Editing a nanobody against a bacterial antibiotic biosynthesis monooxygenase

The target is a bacterial antibiotic biosynthesis monooxygenase, or possibly one domain of it: MIVVAKLKAQEEKAANLEAELRDMVEKVASEDGTIAYTLHKSSNDPTLFMFYEKYRDAEALTHHSSTPYFKALFGAIKPLLAAPAEIEMYEELAALNK

The starting nanobody, numbered sequentially along its chain, is: QVQLQESGGGLVQAGGSLRLSCTTSGFNFRVFLSSWFRQAPGEEREFVGAIIVGSGKLDYADSVKGRFTISRDNAKNTFYLQMNSLKTEDTAVYYCARVIRERGGEFQPVWGQGTQVTVSS

Predicted starting complex, target first:
Amino acid sequence: MIVVAKLKAQEEKAANLEAELRDMVEKVASEDGTIAYTLHKSSNDPTLFMFYEKYRDAEALTHHSSTPYFKALFGAIKPLLAAPAEIEMYEELAALNK
Amino acid sequence: QVQLQESGGGLVQAGGSLRLSCTTSGFNFRVFLSSWFRQAPGEEREFVGAIIVGSGKLDYADSVKGRFTISRDNAKNTFYLQMNSLKTEDTAVYYCARVIRERGGEFQPVWGQGTQVTVSS
């Protein structure tokens, strides 16, 4: 199961947002069902960030969304965002396996 | 406030069938995932199956594949667990859960209170 989350910082708050998002990546490391959790920064817009997230199954996504540190993350980043987070789920259709 | 309520539990003989219902109340939310879990006494809560709301893709635990079926009725804000060929090891409290997003962008789980299913030999 794939989730893509796009996060845009307020002007002057990109460094604070990045710090919170990097901390989240470290906390997710203990989740056995979270296969990938990759933080990206836009090469053209220094205030724009993106998570690529891969979960083994529906149980894994439910677990991740239930954690206290996930809930705390939203509280911490909400005042740093320029707009509501854009979050969408995807089905993986094809991938390169090299 | 988004709330879930299970119904349809009860006592059934092994080999029998039950249909559980999970009804969602509330406003201003989008559903991404609808799931069933179960918990037997002294056991950890266990995944049973799920439907991804957008695609309709189904996922089941190996222990229930071919016996349990998830379906939905969007007009009633309800999704179902049809349980066939029931075994005594299916005895548990069954919980529905949904992963939702309310206005404001937060992913969050919502859980029902549970319904008892008892399968007698």

All structures and binding effects here are computed estimates that experiments would have to confirm.

The first step makes the nanobody edits S55Y and E106I. S55, in CDR2, grazes target E91, while E106, in CDR3, rests on target F74. The pair is predicted to be neutral and is not kept. Y55 lies against E91 and I106 reaches target F70, F74 and I87, but binder L33 loses target M1, which may offset the added contact.

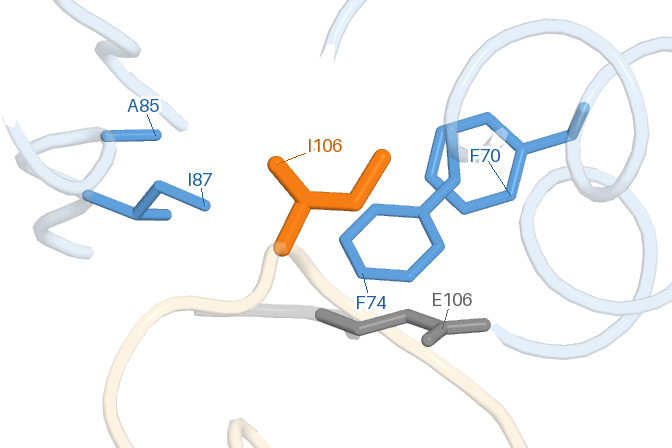
E106I near target F70, F74, A85 and I87, with the old side chain gray, the new one orange and target residues blue. In every panel, a dashed line is a polar contact in that particular model; the description keeps to bonds found in a majority of the models.

Next come L33M and I52F. In CDR1, L33 sits against target M1, A58 and L61, and I52 in CDR2 also meets M1. Predicted affinity is lower than for the starting design. The variant cannot be placed reliably, so its contacts offer no explanation.

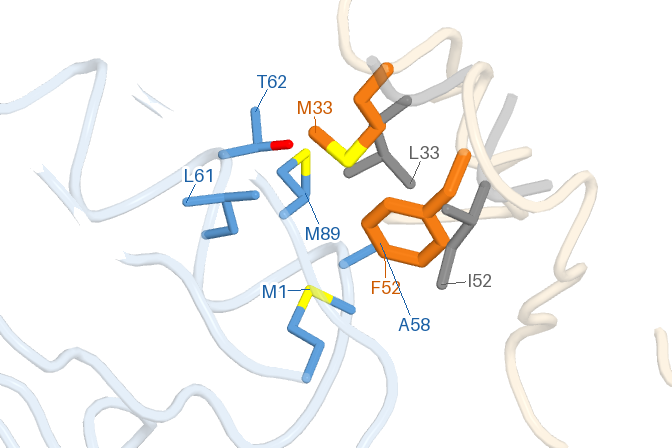
L33M and I52F beside target M1, A58, L61 and M89.

L33I is then paired with P109H, changing the same leucine and a CDR3 proline that lies against target S65 and S66. This is predicted to impair binding. No dependable binding geometry emerges, and either edit could be responsible.

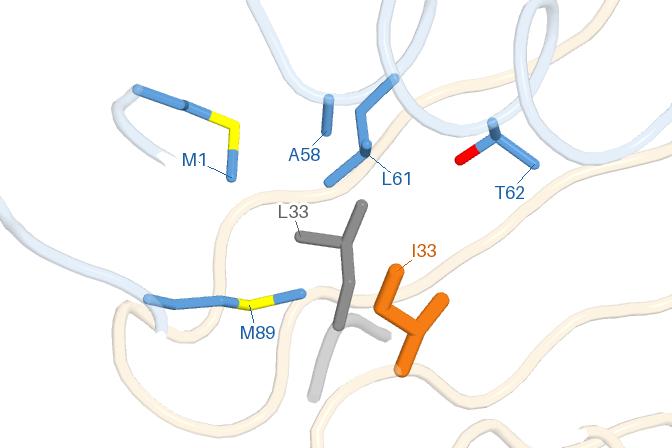
L33I near target M1, A58, L61 and T62.

S35R and D59S replace a CDR1 serine that skims target A58 and T62 and a CDR2 aspartate close to the like-charged target D57. The result is a predicted loss, with the complex left uncertain. Removing a repulsion would ordinarily help, so the bulky arginine is a plausible but untested cause.

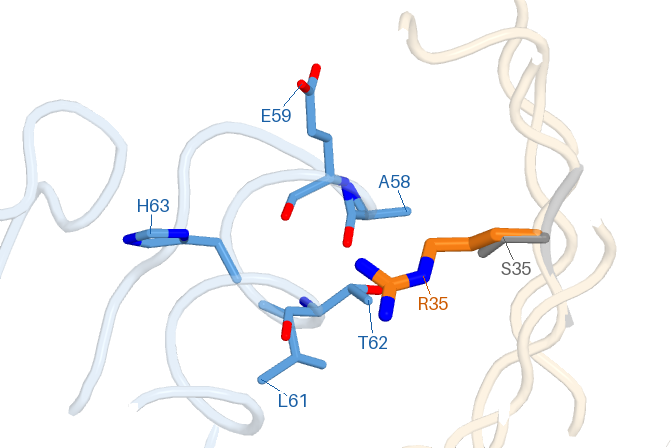
S35R, laid onto the earlier design's pose, near target A58, E59, T62 and H63.

L33D alone puts a charge where leucine meets target M1, A58 and L61. It is predicted to be deleterious, and the starting design remains the best design so far. The variant has no trustworthy placement, but burying a carboxylate among these nonpolar side chains would probably be costly.

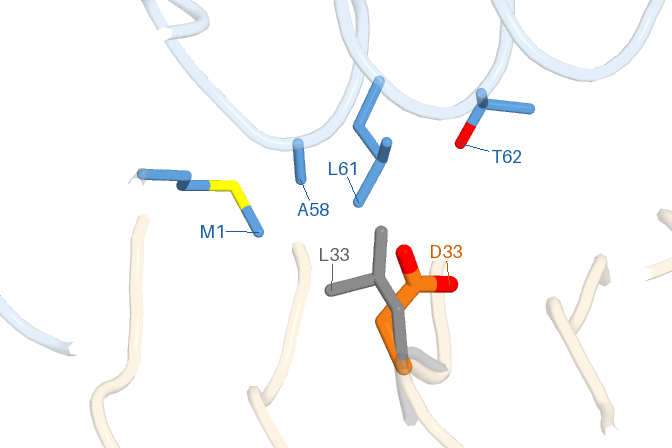
L33D, laid onto the earlier design's pose, near target M1, A58, L61 and T62.

P109A, also alone, replaces the proline beside target S65 and S66. The predicted gain is large, and the edit is carried forward. A109 keeps both contacts and adds a backbone-to-backbone hydrogen bond with S65, while binder framework residue W111 gains a hydrogen bond to S66. Proline has no backbone NH to donate, so alanine probably helps by supplying one without adding bulk.

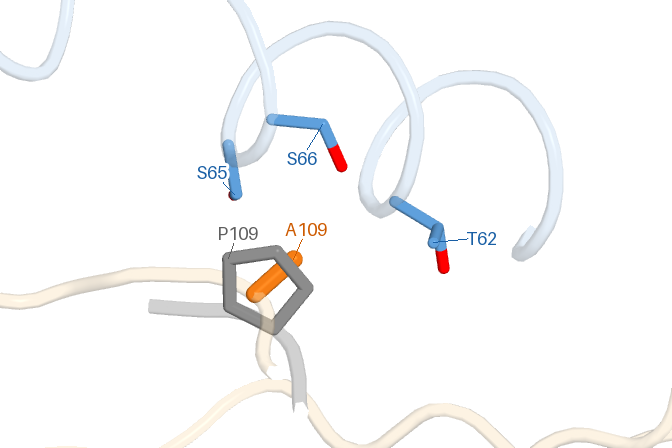
P109A beside target T62, S65 and S66.

On this new background, L33M and A109T alter the leucine facing target M1, A58 and L61 and the alanine bonded to target S65. The variant is predicted to bind far worse. Both positions keep their partners, and T109 adds a hydrogen bond to the backbone of target T62, though binder R101 loses contact with target I87. These small shifts do not readily explain so large a drop.

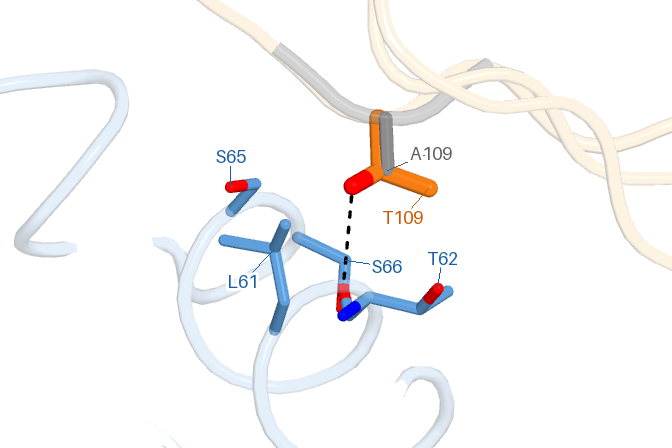
A109T near target L61, T62, S65 and S66.

F32R and L33Q make neighboring CDR1 residues polar: F32 rests on target M89, and L33 on target M1, A58 and L61. Predicted affinity is much lower. R32 still meets M89, while Q33 hydrogen-bonds to target T62 and the A58 backbone but leaves M1 and L61. Binder F107 gains target V3 and M89, and binder R30 loses its salt bridge to target E88. The new hydrogen bonds may not repay the lost nonpolar contact and ion pair.

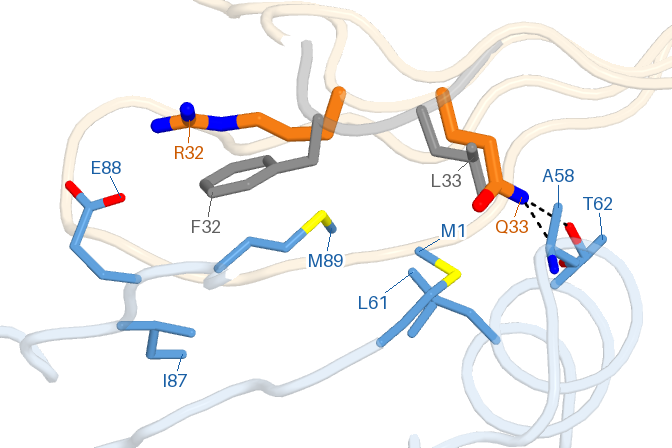
L33Q and F32R among target M1, A58, L61, T62, E88 and M89.

L33W and V99L enlarge that same leucine and a CDR3 valine touching target S65. A large predicted loss follows. L99 stays on S65, whereas W33 leaves target M1 and A58 to lie along L61, T62 and S65, hydrogen-bonding to the serine. Binder R30 and R101 lose their salt bridge to target E88 and contact with target I87, respectively, suggesting that the bulk displaces the nanobody.

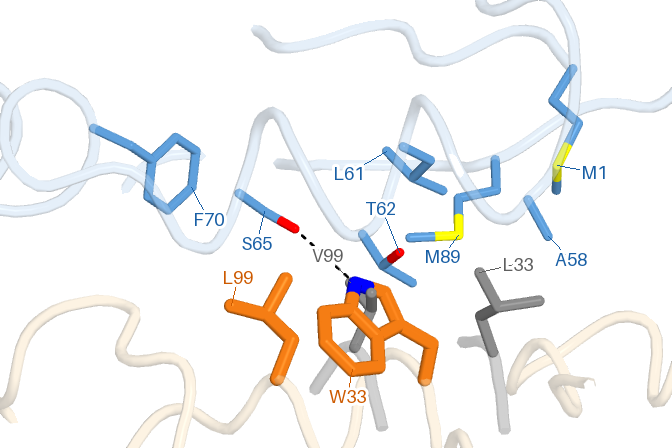
L33W and V99L near target M1, A58, L61, T62 and S65.

A50L and E106V change a CDR2 alanine that just reaches target A58 and the glutamate on target F74. Together they are predicted to be strongly deleterious, and no reliable complex is obtained. Since the similar E106I appeared in a neutral pair, crowding at binder position 50 is the likelier cause, though it is not isolated.

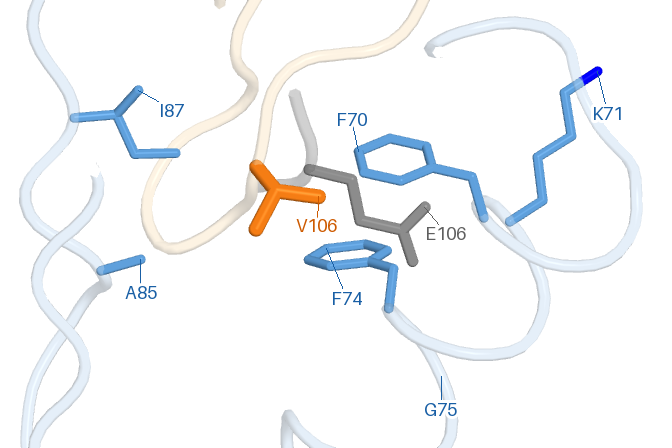
E106V near target F70, K71, F74 and I87.

F32G removes the ring lying on target M89, and R101L replaces a CDR3 arginine that contacts target I87 and hydrogen-bonds to the target A85 backbone. Predicted binding is essentially unchanged, so neither is kept. G32 hardly reaches M89, L101 retains I87 without the hydrogen bond, and binder F107 picks up target V3. Both original side chains appear replaceable, unless their effects cancel.

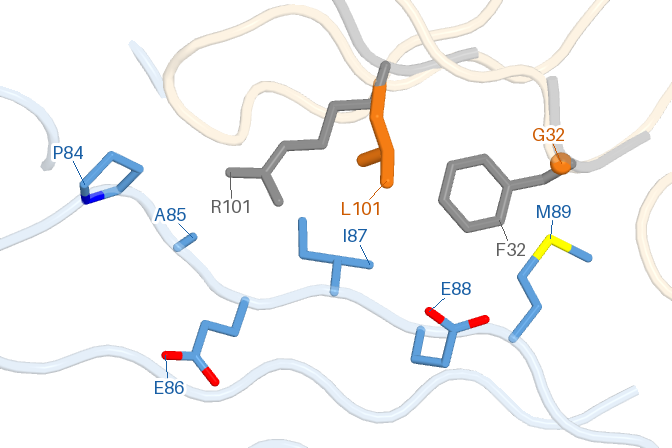
R101L and F32G along target A85, I87, E88 and M89.

L33G by itself deletes the side chain facing target M1, A58 and L61. It is predicted to impair binding. G33 makes no lasting contact, and binder F47 loses target A58, although binder V99 gains target L61. This single edit suggests that the leucine usefully fills nonpolar space.

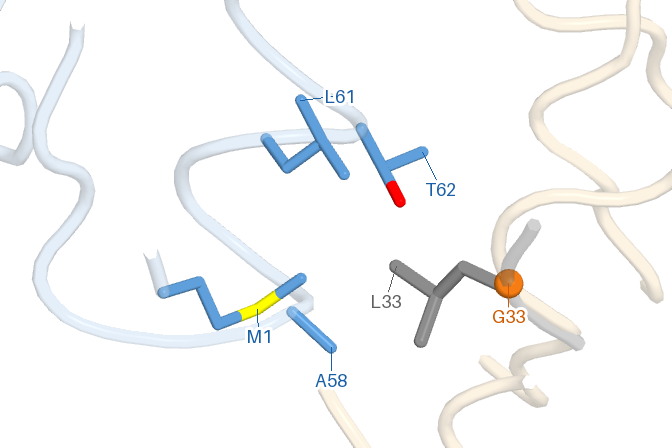
L33G beside target M1, A58, L61 and T62.

The next step combines I52N and Q108H. I52 rests on target M1, and Q108 in CDR3 brushes target S65 and F70. The pair is predicted to improve binding and joins P109A in the best design so far. N52 only skims target M1 and M89, H108 keeps the same light contacts, and binder R101 slips off target I87. The contacts do not explain the gain, and neither edit can be credited alone.

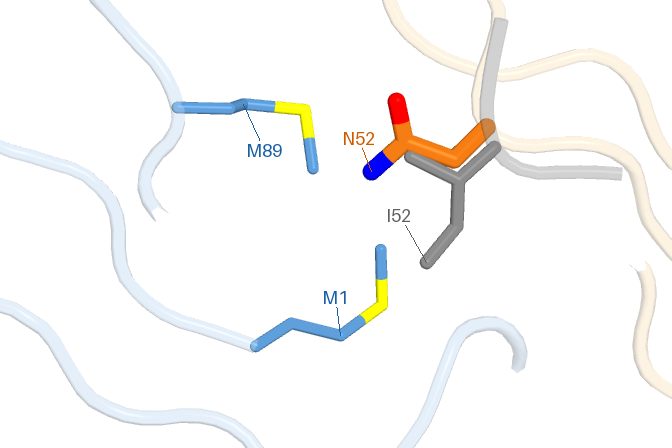
I52N near target M1 and M89.

S55N and G104S follow. Binder S55 now has no persistent partner, and G104 in CDR3 grazes target P84. The pair is predicted to be beneficial, and both edits are carried forward. N55 lightly meets target E91, and S104 skirts target K78, P84 and A85. Binder R101 regains target I87 and binder F107 gains target L61, while binder L33 loses target M1. A subtle reseating of CDR3 may matter more than the new side chains' own contacts.

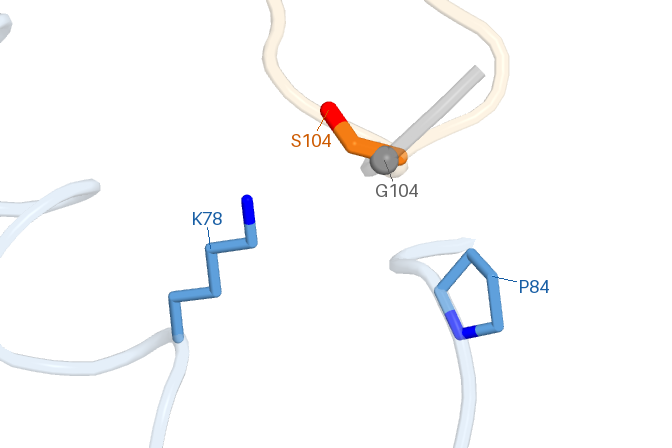
G104S near target K78 and P84.

R101L and E106D replace the arginine, which now touches target I87 and hydrogen-bonds to its backbone, and the glutamate on target F74. The predicted effect is neutral, and the best design so far stands. D106 leaves F74 for a salt bridge with target K78, while L101 keeps I87 but drops the hydrogen bond. Binder R30 bonds to that backbone instead, and binder F107 loses target L61, so gains and losses may balance.

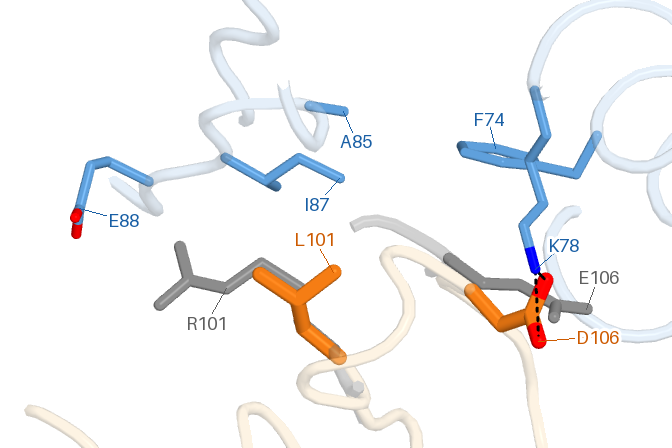
R101L and E106D near target F74, K78, A85 and I87.

R30S and G105Y change the CDR1 arginine paired with target E88 and a CDR3 glycine lightly touching target F74, P84, A85 and I87. This variant is predicted to bind worse. Y105 spreads over target K78, L81, A83 and P84, but S30 holds no steady contact, and binder F32 and R101 no longer rest on target E88 and I87, respectively. The missing salt bridge, displacement by the tyrosine, or both could be responsible.

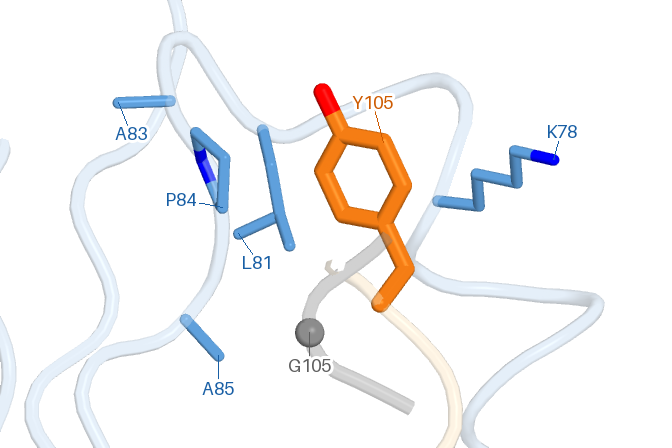
G105Y among target K78, L81, A83 and P84.

E106F alone puts an aromatic ring in place of the glutamate on target F74. Predicted affinity is about the same, and the edit is not kept. F106 lies against target K71 and F74, so extra hydrophobic surface here seems to add little.

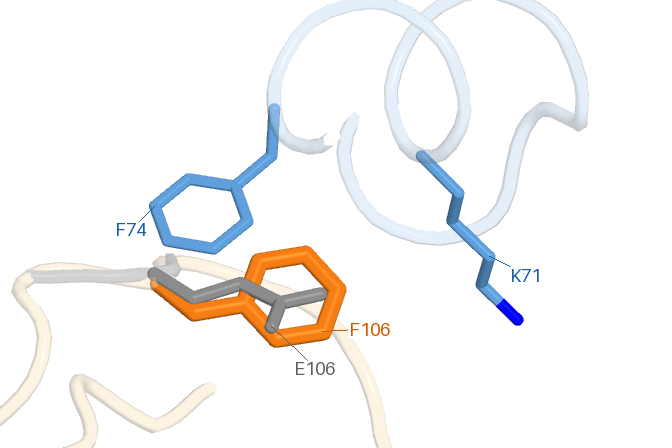
E106F beside target K71 and F74.

The best design overall carries I52N, S55N, G104S, Q108H and P109A. Its interface is modelled with confidence, and it is predicted to bind far better than the start: QVQLQESGGGLVQAGGSLRLSCTTSGFNFRVFLSSWFRQAPGEEREFVGAINVGNGKLDYADSVKGRFTISRDNAKNTFYLQMNSLKTEDTAVYYCARVIRERSGEFHAVWGQGTQVTVSS

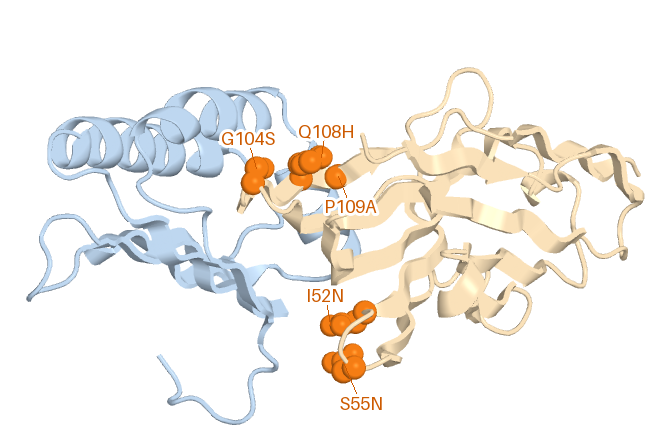
The whole final complex, with the target pale blue, the binder pale orange and side chains that differ from the start as orange spheres.

The predictions favor, above all, a binder whose backbone can hydrogen-bond to target S65. Alanine at binder position 109 allows this, with binder W111 bonding to target S66 alongside. They also favor leucine at binder position 33, against target A58 and L61: aspartate and glycine each bring a predicted loss alone, as does every pair that replaces it. The modelled interface further rests on binder F37 and F47 against target T62, A58 and E59, and binder F107 against target L61, F70 and I87, although these aromatics are never edited. Binder R30 and K57 supply positive charges for target E88 and E91, and every variant seen to lose the R30 salt bridge is predicted to bind worse, always amid other changes.

At lightly contacting positions, the predictions favor the polar binder pairs N52 with H108 and N55 with S104, while positions 101 and 106 appear more permissive. They counsel caution with bulk at binder positions 35, 50, 105 and 109, though that evidence comes only from paired edits, and with any new contact that comes at the expense of the existing fit.